An antibody Fv against a DUF1579 domain-containing protein

The surface this antibody covers is a stretch of β-strands and loops, one of them rich in glycine, on a DUF1579 domain-containing protein from the Terrabacteria group.

The target sequence is MTDLQSLDRLVGTWQISGGAEGTVTYEWMEGGYFLIQRVQLMQHGQEVKGIEIIGHLKPFGEEPSHDIKSRYYDTMGNTFDYVYEMEGDTLIIWAGEKGSNTYFKGAFSSDGNTNTGAWTYPGGGGYESSMRRIAAVGGMTNG

The starting Fv is VH: EVQLQESGPSLVKPSQTLSLTCSVTGVTDEYYLLNWIRKFPGNKFEYMGYIGFFEPPAYNPSLKSRISFTRDTSKNQFYLKLNSVTTEDTATYYCAINLDEIWGAGTTVTVSS VL: DVVMTQSPVSLPVSLGDQASISCRSSQSLLNSFGDNLLHWFLQKPGQSPKLLIYKASDRASGVPDRFSGSGSGTDFTFKISRVEAEDLGVYFCFQIFQFPYTFGGGTKLEIK

Computed backbone of the complex, before any changes:
């Protein structure tokens, strides 16, 4: 749980810009063991919509995983696995497993309200990706 | 040693579907992108898109309504389908791992009545 | 889409000549890590494309030092210090900064 606290800076609603555009929302699941990401983006001319569950994987009765792992579930029925880590103010998301040649790296601003970085593909391609914290998601009825 | 080989028909009639296979051998990294690129007469390349392991396939918007990528991981084969071809689809078709290192030799497809 | 403008279209040379090829992009290719996401590759007749220069200025493994690249942002140059017969073919710049990735129109290096 305390190593997951480094991801608390993600909580909130973000406007995504660059090679993908749209919104991403992060919130803690009850219990504080998993961060839930909700995505609605346009990336490479294609809609990207789904949810991602981020945390230490713990099969019942076993030790939790060393890495912070995630699975993304899209609206087309696909699943994709990632590993999250934070190095100082830099968020790193490895596709599949830590050290992958496909990864995101992005740095938080000093006020924590922007993160600027890029996805890198194997071979050096990729796309720029930035996010800016915005007001609460629309439809927040009690507030 | 990584090797890529494109295969498929050399001649396709207009309005038909072009189907190509990329066979991959010698890969040690489990996680890579398989890219499709074509080269038109006159030395003009067009990036068609990619299929990988970490997101759905991405397609060049100019081809989106007509193109699809699939794979068979057990055979290390990758498939391209391009629907409703015209003579403008006449090109040499390449597959490439990671864009900057390994390209196949290409397969030339002519679309003609 | 990022438009890549490559010049010249044809570059006739004698063996031993210096060759220079220009590539200009419609927007900056400099990413947030300080890398220029532009590659140079050569395609010889009947052969697979071969990477020569990546990230604008870095030679790929096994590429002779007579090949070099320079530039940043929107303006890039590829040079061959002394052209050899094995260098003949069509050279392309290729941006991998923004999807869909796009290519220059090619420069045919040929004997005068």
């Amino acid at each position: 749980m305390t190593d997951l606290q480094s991801l608390d800076r993600l909580v909130g609603t973000w406007q995504i810009s660059g090679g993908a555009e749209g919104t991403v929302t992060y919130e803690w699941m009850e219990g504080g063991y998993f961060l839930i990401q909700r995505v609605q983006l346009m990336q490479h001319g294609q809609e990207v919509k789904g949810i991602e569950i981020i945390g230490h994987l713990k099969p019942f009765g076993e030790e939790p995983s060393h890495d912070i792992k995630s699975r993304y579930y899209d609206t087309m029925g696909n699943t994709f696995d990632y590993v999250y880590e934070m190095e100082g103010d830099t968020l790193i998301i490895w596709a599949g497993e830590k050290g992958s040649n496909t990864y995101f790296k992005g740095a938080f601003s000093s006020d924590g309200n922007t993160n600027t970085g890029a996805w890198t593909y194997p071979g050096g391609g990729g796309y720029e990706s930035s996010m800016r914290r915005i007001a609460a998601v629309g439809g927040m009825t009690n507030g | 040693e990584v090797q890529l080989q494109e295969s498929g028909p050399s001649l396709v009639k207009p309005s038909q579907t072009l189907s190509l296979t990329c066979s991959v051998t010698g890969v040690t990294d489990e996680y890579y992108l398989l890219n499709w690129i074509r080269k038109f007469p006159g030395n003009k390349f067009e990036y068609m898109g990619y299929i990988g392991f970490f997101e759905p396939p991405a397609y060049n918007p100019s081809l989106k309504s007509r193109i699809s990528f699939t794979r068979d991981t057990s055979k290390n084969q990758f498939y391209l389908k391009l629907n409703s071809v015209t003579t403008e689809d006449t090109a040499t078709y390449y597959c490439a791992i990671n864009l900057d290192e390994i390209w196949g030799a290409g397969t030339t497809v002519t679309v003609s009545s | 889409d990022v438009v890549m403008t490559q010049s010249p279209v044809s570059l006739p040379v004698s063996l031993g000549d210096q060759a220079s090829i220009s590539c200009r992009s419609s927007q900056s290719l400099l990413n947030s890590f300080g890398d220029n996401l532009l590659h140079w590759f050569l395609q010889k007749p009947g052969q697979s494309p071969k990477l020569l220069i990546y990230k604008a200025s870095d030679r790929a493994s096994g590429v002779p030092d007579r090949f070099s690249g320079s530039g940043s942002g929107t303006d890039f140059t590829f040079k061959i210090s002394r052209v050899e017969a094995e260098d003949l073919g069509v050279y392309f710049c290729f941006q991998i900064f923004q999807f869909p990735y796009t290519f220059g129109g090619g420069t045919k290096l040929e004997i005068k």

Numbering runs sequentially along each chain rather than following an antibody scheme. At the outset, the heavy-chain CDRs reach target H44, F80 and the Y121 to G123 segment, while the light-chain CDRs cover G124 to E128, K105 and A118, and also meet H44. All structures and binding changes here are computed, and none is measured in the lab. Each mutant is built on and compared with the reference, the best design up to that point.

Heavy-chain D100L with light-chain F99N/Y101T renders the binder far less potent in the prediction. In the reference, these CDR3 residues respectively lie against target G123, lie against H44 and hydrogen-bond to the G126 backbone. The mutant has no reliable placement on the target, so we cannot say which loss matters most.

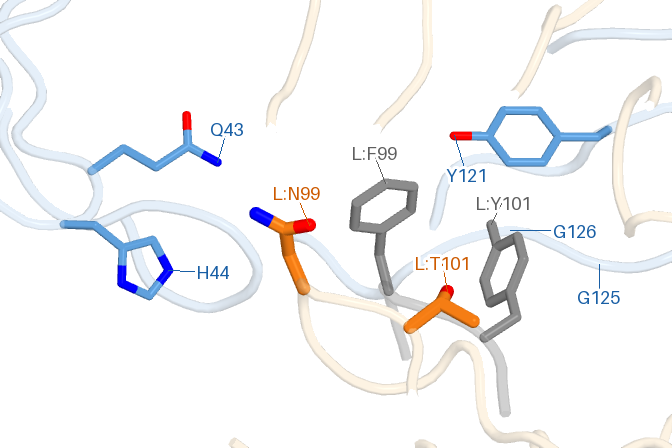
Light-chain F99N/Y101T near target H44, Y121 and G126, with old side chains gray, new ones orange and target residues blue. In every panel, a dashed line is a polar contact in that particular model; the description keeps to bonds found in a majority of the models.

With heavy-chain A58G, predicted affinity improves. The alanine in CDR-H2 rests against target H44, which the glycine only grazes. Meanwhile heavy-chain Y59 gains a backbone-to-backbone hydrogen bond with H44, and heavy-chain E55 now contacts and hydrogen-bonds to target Y121. Removing the methyl probably lets the loop settle more closely. This mutant becomes the reference.

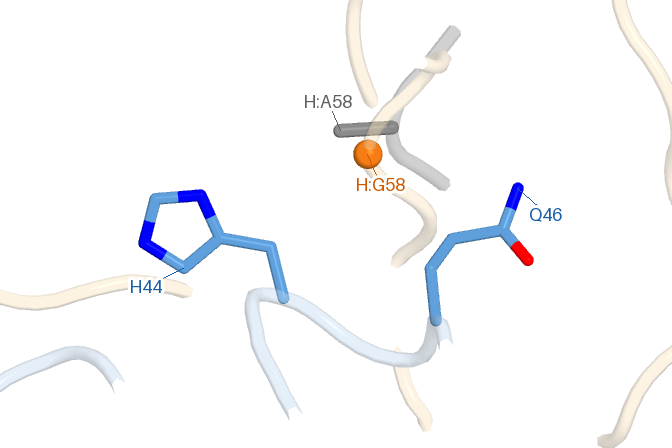
Heavy-chain A58G beside target H44 and Q46.

Swapped into the reference, heavy-chain F54N/D100F is predicted to impair binding severely. F54 in CDR-H2 lies on target A95 and T102, with its backbone hydrogen-bonded to Y82, and D100 sits against G123. The mutant cannot be placed with confidence. Losing the first ring or accommodating the new one could be responsible.

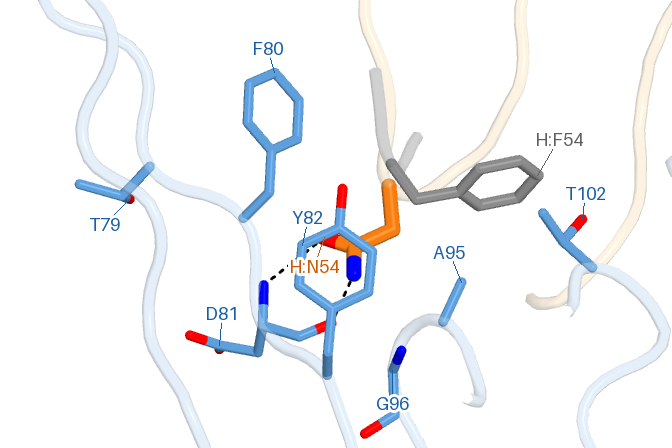
Heavy-chain F54N with target F80, Y82, A95 and T102.

With heavy-chain D29E/L99N, the binder likely ranks alongside the reference. Position 29 in CDR-H1 skims target N101 with either acid. Position 99 in CDR-H3 stays at the fringe of P122 and G123, the asparagine also brushing G125, while heavy-chain D100 loses its contact with G123. These peripheral positions seem tolerant, and the reference stands.

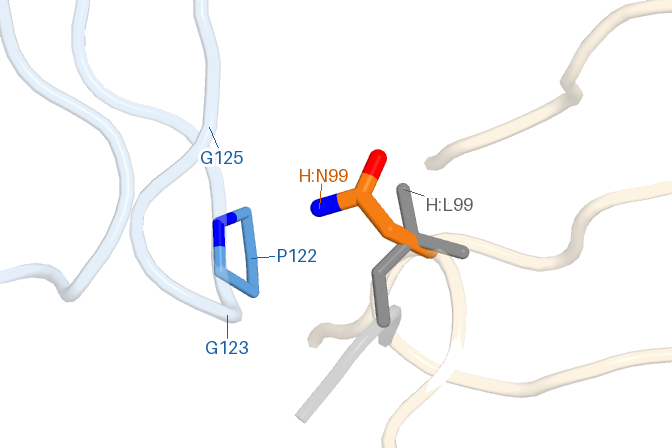
Heavy-chain L99N near target P122, G123 and G125.

With light-chain F99N alone, modelled binding comes out weaker. The asparagine keeps the phenylalanine's contact with target H44 and even adds a hydrogen bond to it. However, heavy-chain E55, P57 and Y59 lose their hydrogen bonds to target Q43, Q46 and H44, respectively. I infer that the ring helps seat this region against CDR-H2 in a way the small amide cannot.

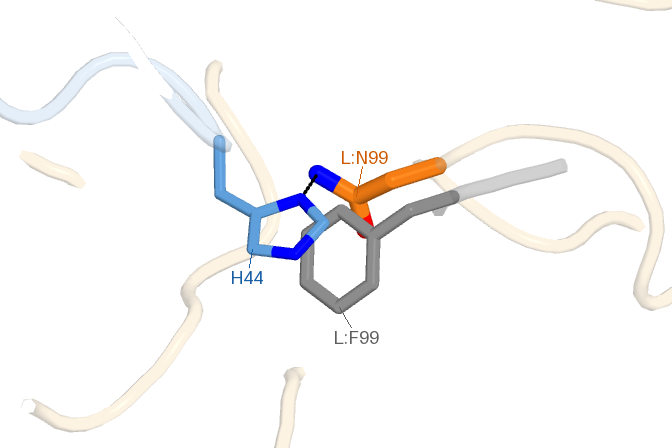
Light-chain F99N beside target H44.

Heavy-chain G52I leaves the binder's predicted potency about where it is. The glycine in CDR-H2 has no consistent target contact, whereas the isoleucine reaches Y121 and P122. The heavy-chain P57 backbone loses its hydrogen bond to target Q46, perhaps offsetting that gain, and the reference is unchanged.

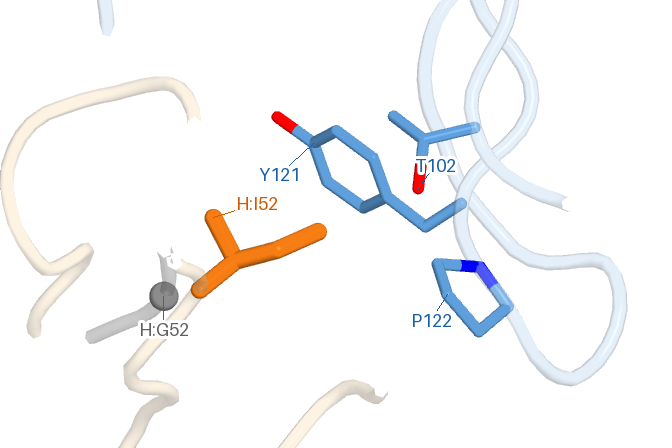
Heavy-chain G52I with target T102, Y121 and P122.

For heavy-chain E55K with light-chain L37F/Y101L, computed affinity worsens sharply. In the reference, E55 hydrogen-bonds to target Q43 and Y121, Y101 bonds to the G126 backbone, and L37 just reaches G124. The mutations reverse a charge, remove a hydroxyl and add bulk beside the glycine-rich loop. No dependable complex emerges, and their effects cannot be separated.

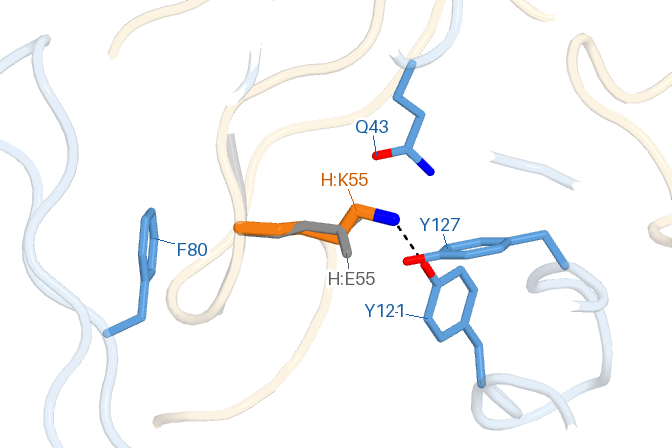
Heavy-chain E55K near target Q43, Y121 and Y127.

Brought into the reference together, heavy-chain G52I and light-chain F33N/I96P boost predicted binding. I52 again meets target Y121. In CDR-L1, N33 gives up the phenylalanine's close contact with K105 and A118. In CDR-L3, the isoleucine lies along G124 and G125, while the proline keeps G125 and adds a backbone-to-backbone hydrogen bond with G126. Light-chain L37 also reaches G125, although heavy-chain Y59 loses its contacts with H44 and Q46. A closer fit to the glycine-rich loop is a plausible explanation, and all three mutations are carried forward.

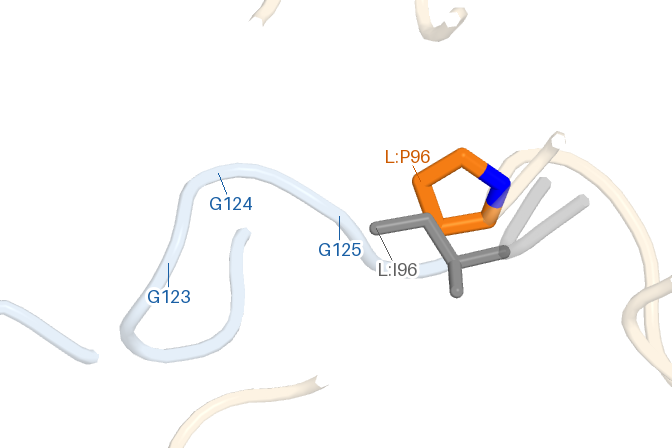
Light-chain I96P alongside target G123, G124 and G125.

With the light-chain reversion N33F, the binder is expected to rank below this new reference. The ring regains target K105 and A118, but light-chain L37 loses G125 and P96 loses its bond to G126. This isolates a contribution from N33, which we keep. In this background, the larger residue seems to hold the light chain away from the glycine-rich loop.

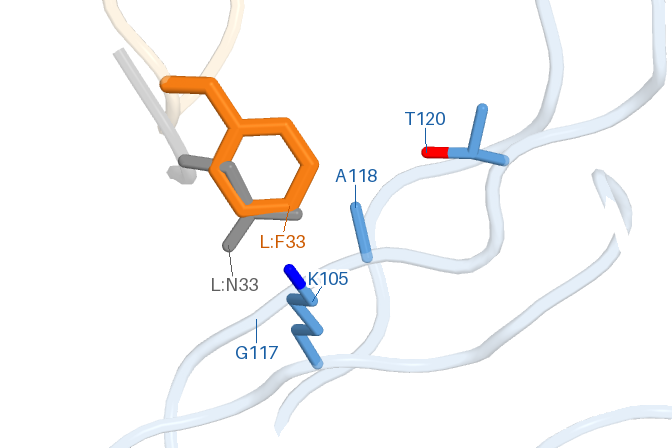
Light-chain N33F near target K105, A118 and T120.

With heavy-chain Y50S/L99K and light-chain F97L, predicted binding comes out far weaker. Y50 in CDR-H2 lies against target H44 and Y121 and hydrogen-bonds to both, while serine holds neither. K99 only brushes P122, and L97 loosens the phenylalanine's contact with E128. Light-chain H39 also loses its bond to the G123 backbone. Removing the two rings is the likeliest cause, though neither is isolated here.

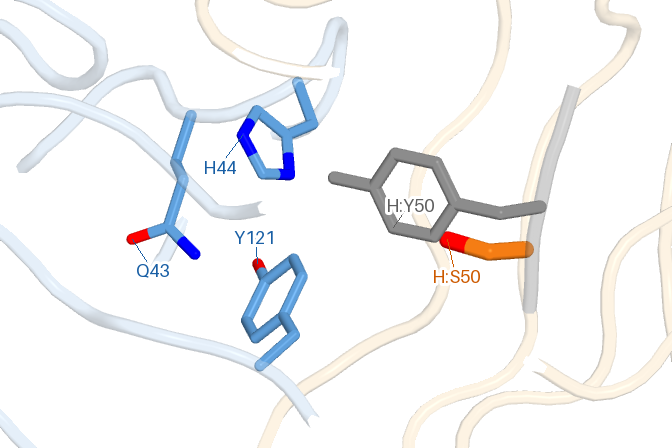
Heavy-chain Y50S with target Q43, H44 and Y121.

Heavy-chain Y50F makes the binder neither more nor less potent in the model. The hydrogen bonds go with the hydroxyl, but the ring still contacts target H44 and Y121, and heavy-chain Y59 regains Q46. Taken with the serine mutant, this suggests that the ring matters more than its hydroxyl. The reference keeps tyrosine.

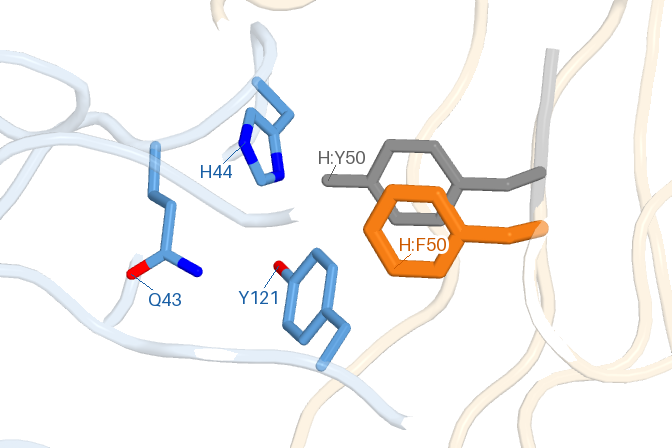
Heavy-chain Y50F beside target Q43, H44 and Y121.

With heavy-chain E101N and light-chain S32L, predicted affinity is maintained. Neither residue at heavy-chain 101 engages the target consistently. In CDR-L1, leucine loses the serine's side-chain hydrogen bond to target E128 but lies against that residue, keeping the backbone bond and the contacts with T116 and G117. Gains and losses elsewhere appear to balance, and neither mutation is retained.

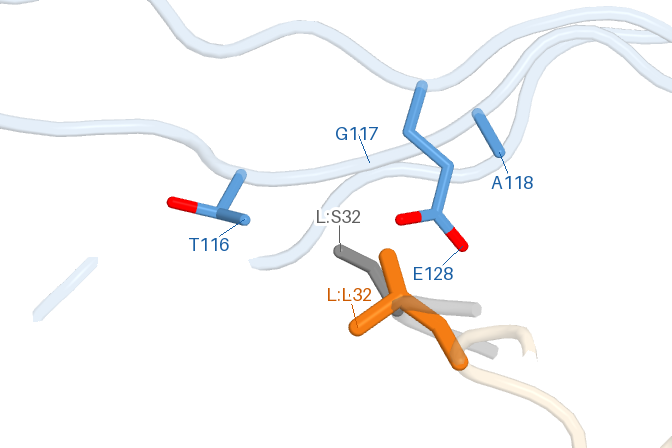
Light-chain S32L with target T116, G117 and E128.

Introduced into the reference, heavy-chain E30K/Y31L strengthens modelled binding. Position 30 in CDR-H1 has no lasting target contact before or after, and position 31 shifts from G96 to A95. Leucine may suit that small nonpolar patch, or the charge reversal may act at a distance, but the contacts do not settle it. Both mutations enter the reference.

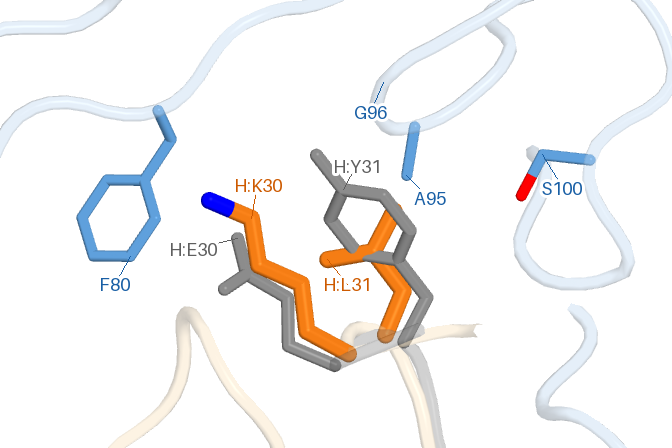
Heavy-chain E30K/Y31L near target F80, A95 and G96.

With heavy-chain L33R/F54H, the binder likely ranks far below the reference. Arginine in CDR-H1 keeps the leucine's contact with target Y121 and adds hydrogen bonds to the P122 and G124 backbones. Histidine keeps F80 but loses the phenylalanine's contacts with T102 and W119, and heavy-chain P57 loses its bond to Q46. Burying a charge may be costly, as may putting a polar ring on this largely hydrophobic patch.

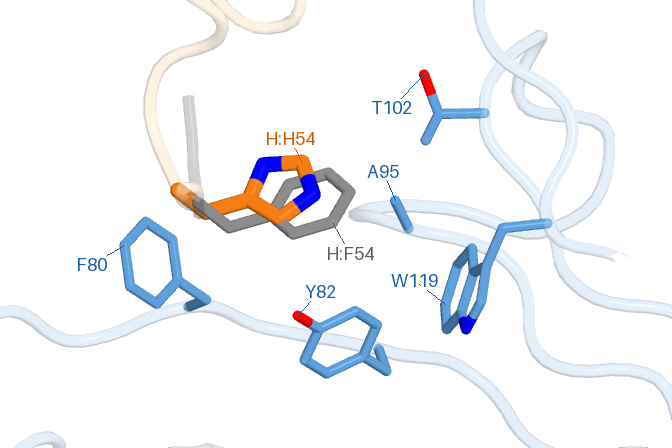
Heavy-chain F54H with target F80, T102 and W119.

With heavy-chain L34W, computed binding comes out stronger than for the reference. Neither side chain makes a steady target contact, so the effect is presumably indirect, through the seating of the CDR loops. Heavy-chain L31 gains target F80, F53 gains T102, and F54 trades T102 for Y72. Heavy-chain E55 sits less closely against Y121, and the P57 bond to Q46 is lost. The tryptophan is kept.

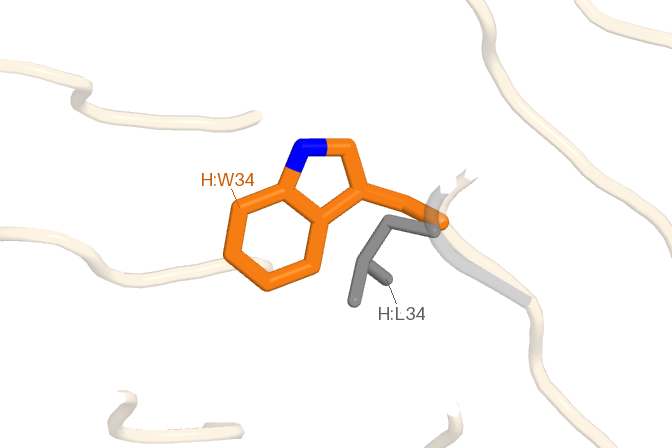
Heavy-chain L34W, with no target residue close enough to be drawn.

The best design overall thus carries heavy-chain E30K/Y31L/L34W/G52I/A58G and light-chain F33N/I96P. It is predicted to bind far better than the starting Fv, with a confidently modelled interface.

Its sequence is VH: EVQLQESGPSLVKPSQTLSLTCSVTGVTDKLYLWNWIRKFPGNKFEYMGYIIFFEPPGYNPSLKSRISFTRDTSKNQFYLKLNSVTTEDTATYYCAINLDEIWGAGTTVTVSS VL: DVVMTQSPVSLPVSLGDQASISCRSSQSLLNSNGDNLLHWFLQKPGQSPKLLIYKASDRASGVPDRFSGSGSGTDFTFKISRVEAEDLGVYFCFQPFQFPYTFGGGTKLEIK

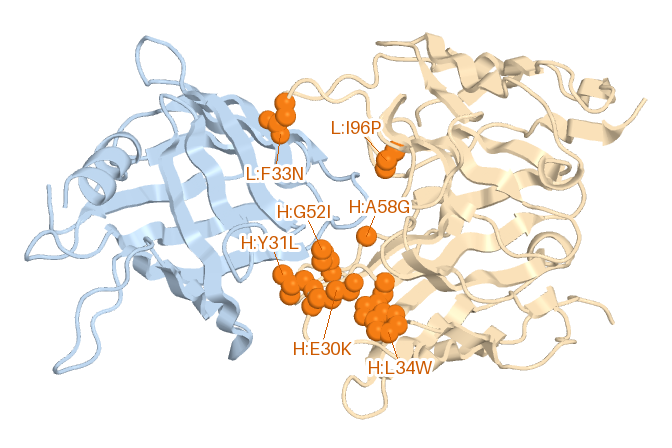
The final complex, with the target pale blue, the binder pale orange and side chains that differ from the start as orange spheres.

For this target, the predictions favor hydrophobic coverage of F80 and Y121. Heavy-chain L31, F53 and F54 gather around F80, while L33, I52 and an aromatic ring at 50 surround Y121, with E55 hydrogen-bonding to Y121 and Q43. Target H44 is best served by rings at heavy-chain 50 and light-chain 99, with glycine at heavy-chain 58. Behind the interface, tryptophan is favored at heavy-chain 34.

The glycine-rich loop offers mainly backbone, which light-chain H39, P96 and Y101 hydrogen-bond, and that fit is favored by asparagine over phenylalanine at light-chain 33. Beside target E128 sit light-chain F97 and position 32, where serine or leucine appears acceptable.

The predictions argue against trading interface rings for polar residues, even when a hydrogen bond is gained. That is shown directly at light-chain 99, and only in combined mutants at heavy-chain 50 and 54. Positive charges at heavy-chain 33 and 55, and replacements for light-chain Y101, are also best avoided, though they too are tested only alongside other mutations.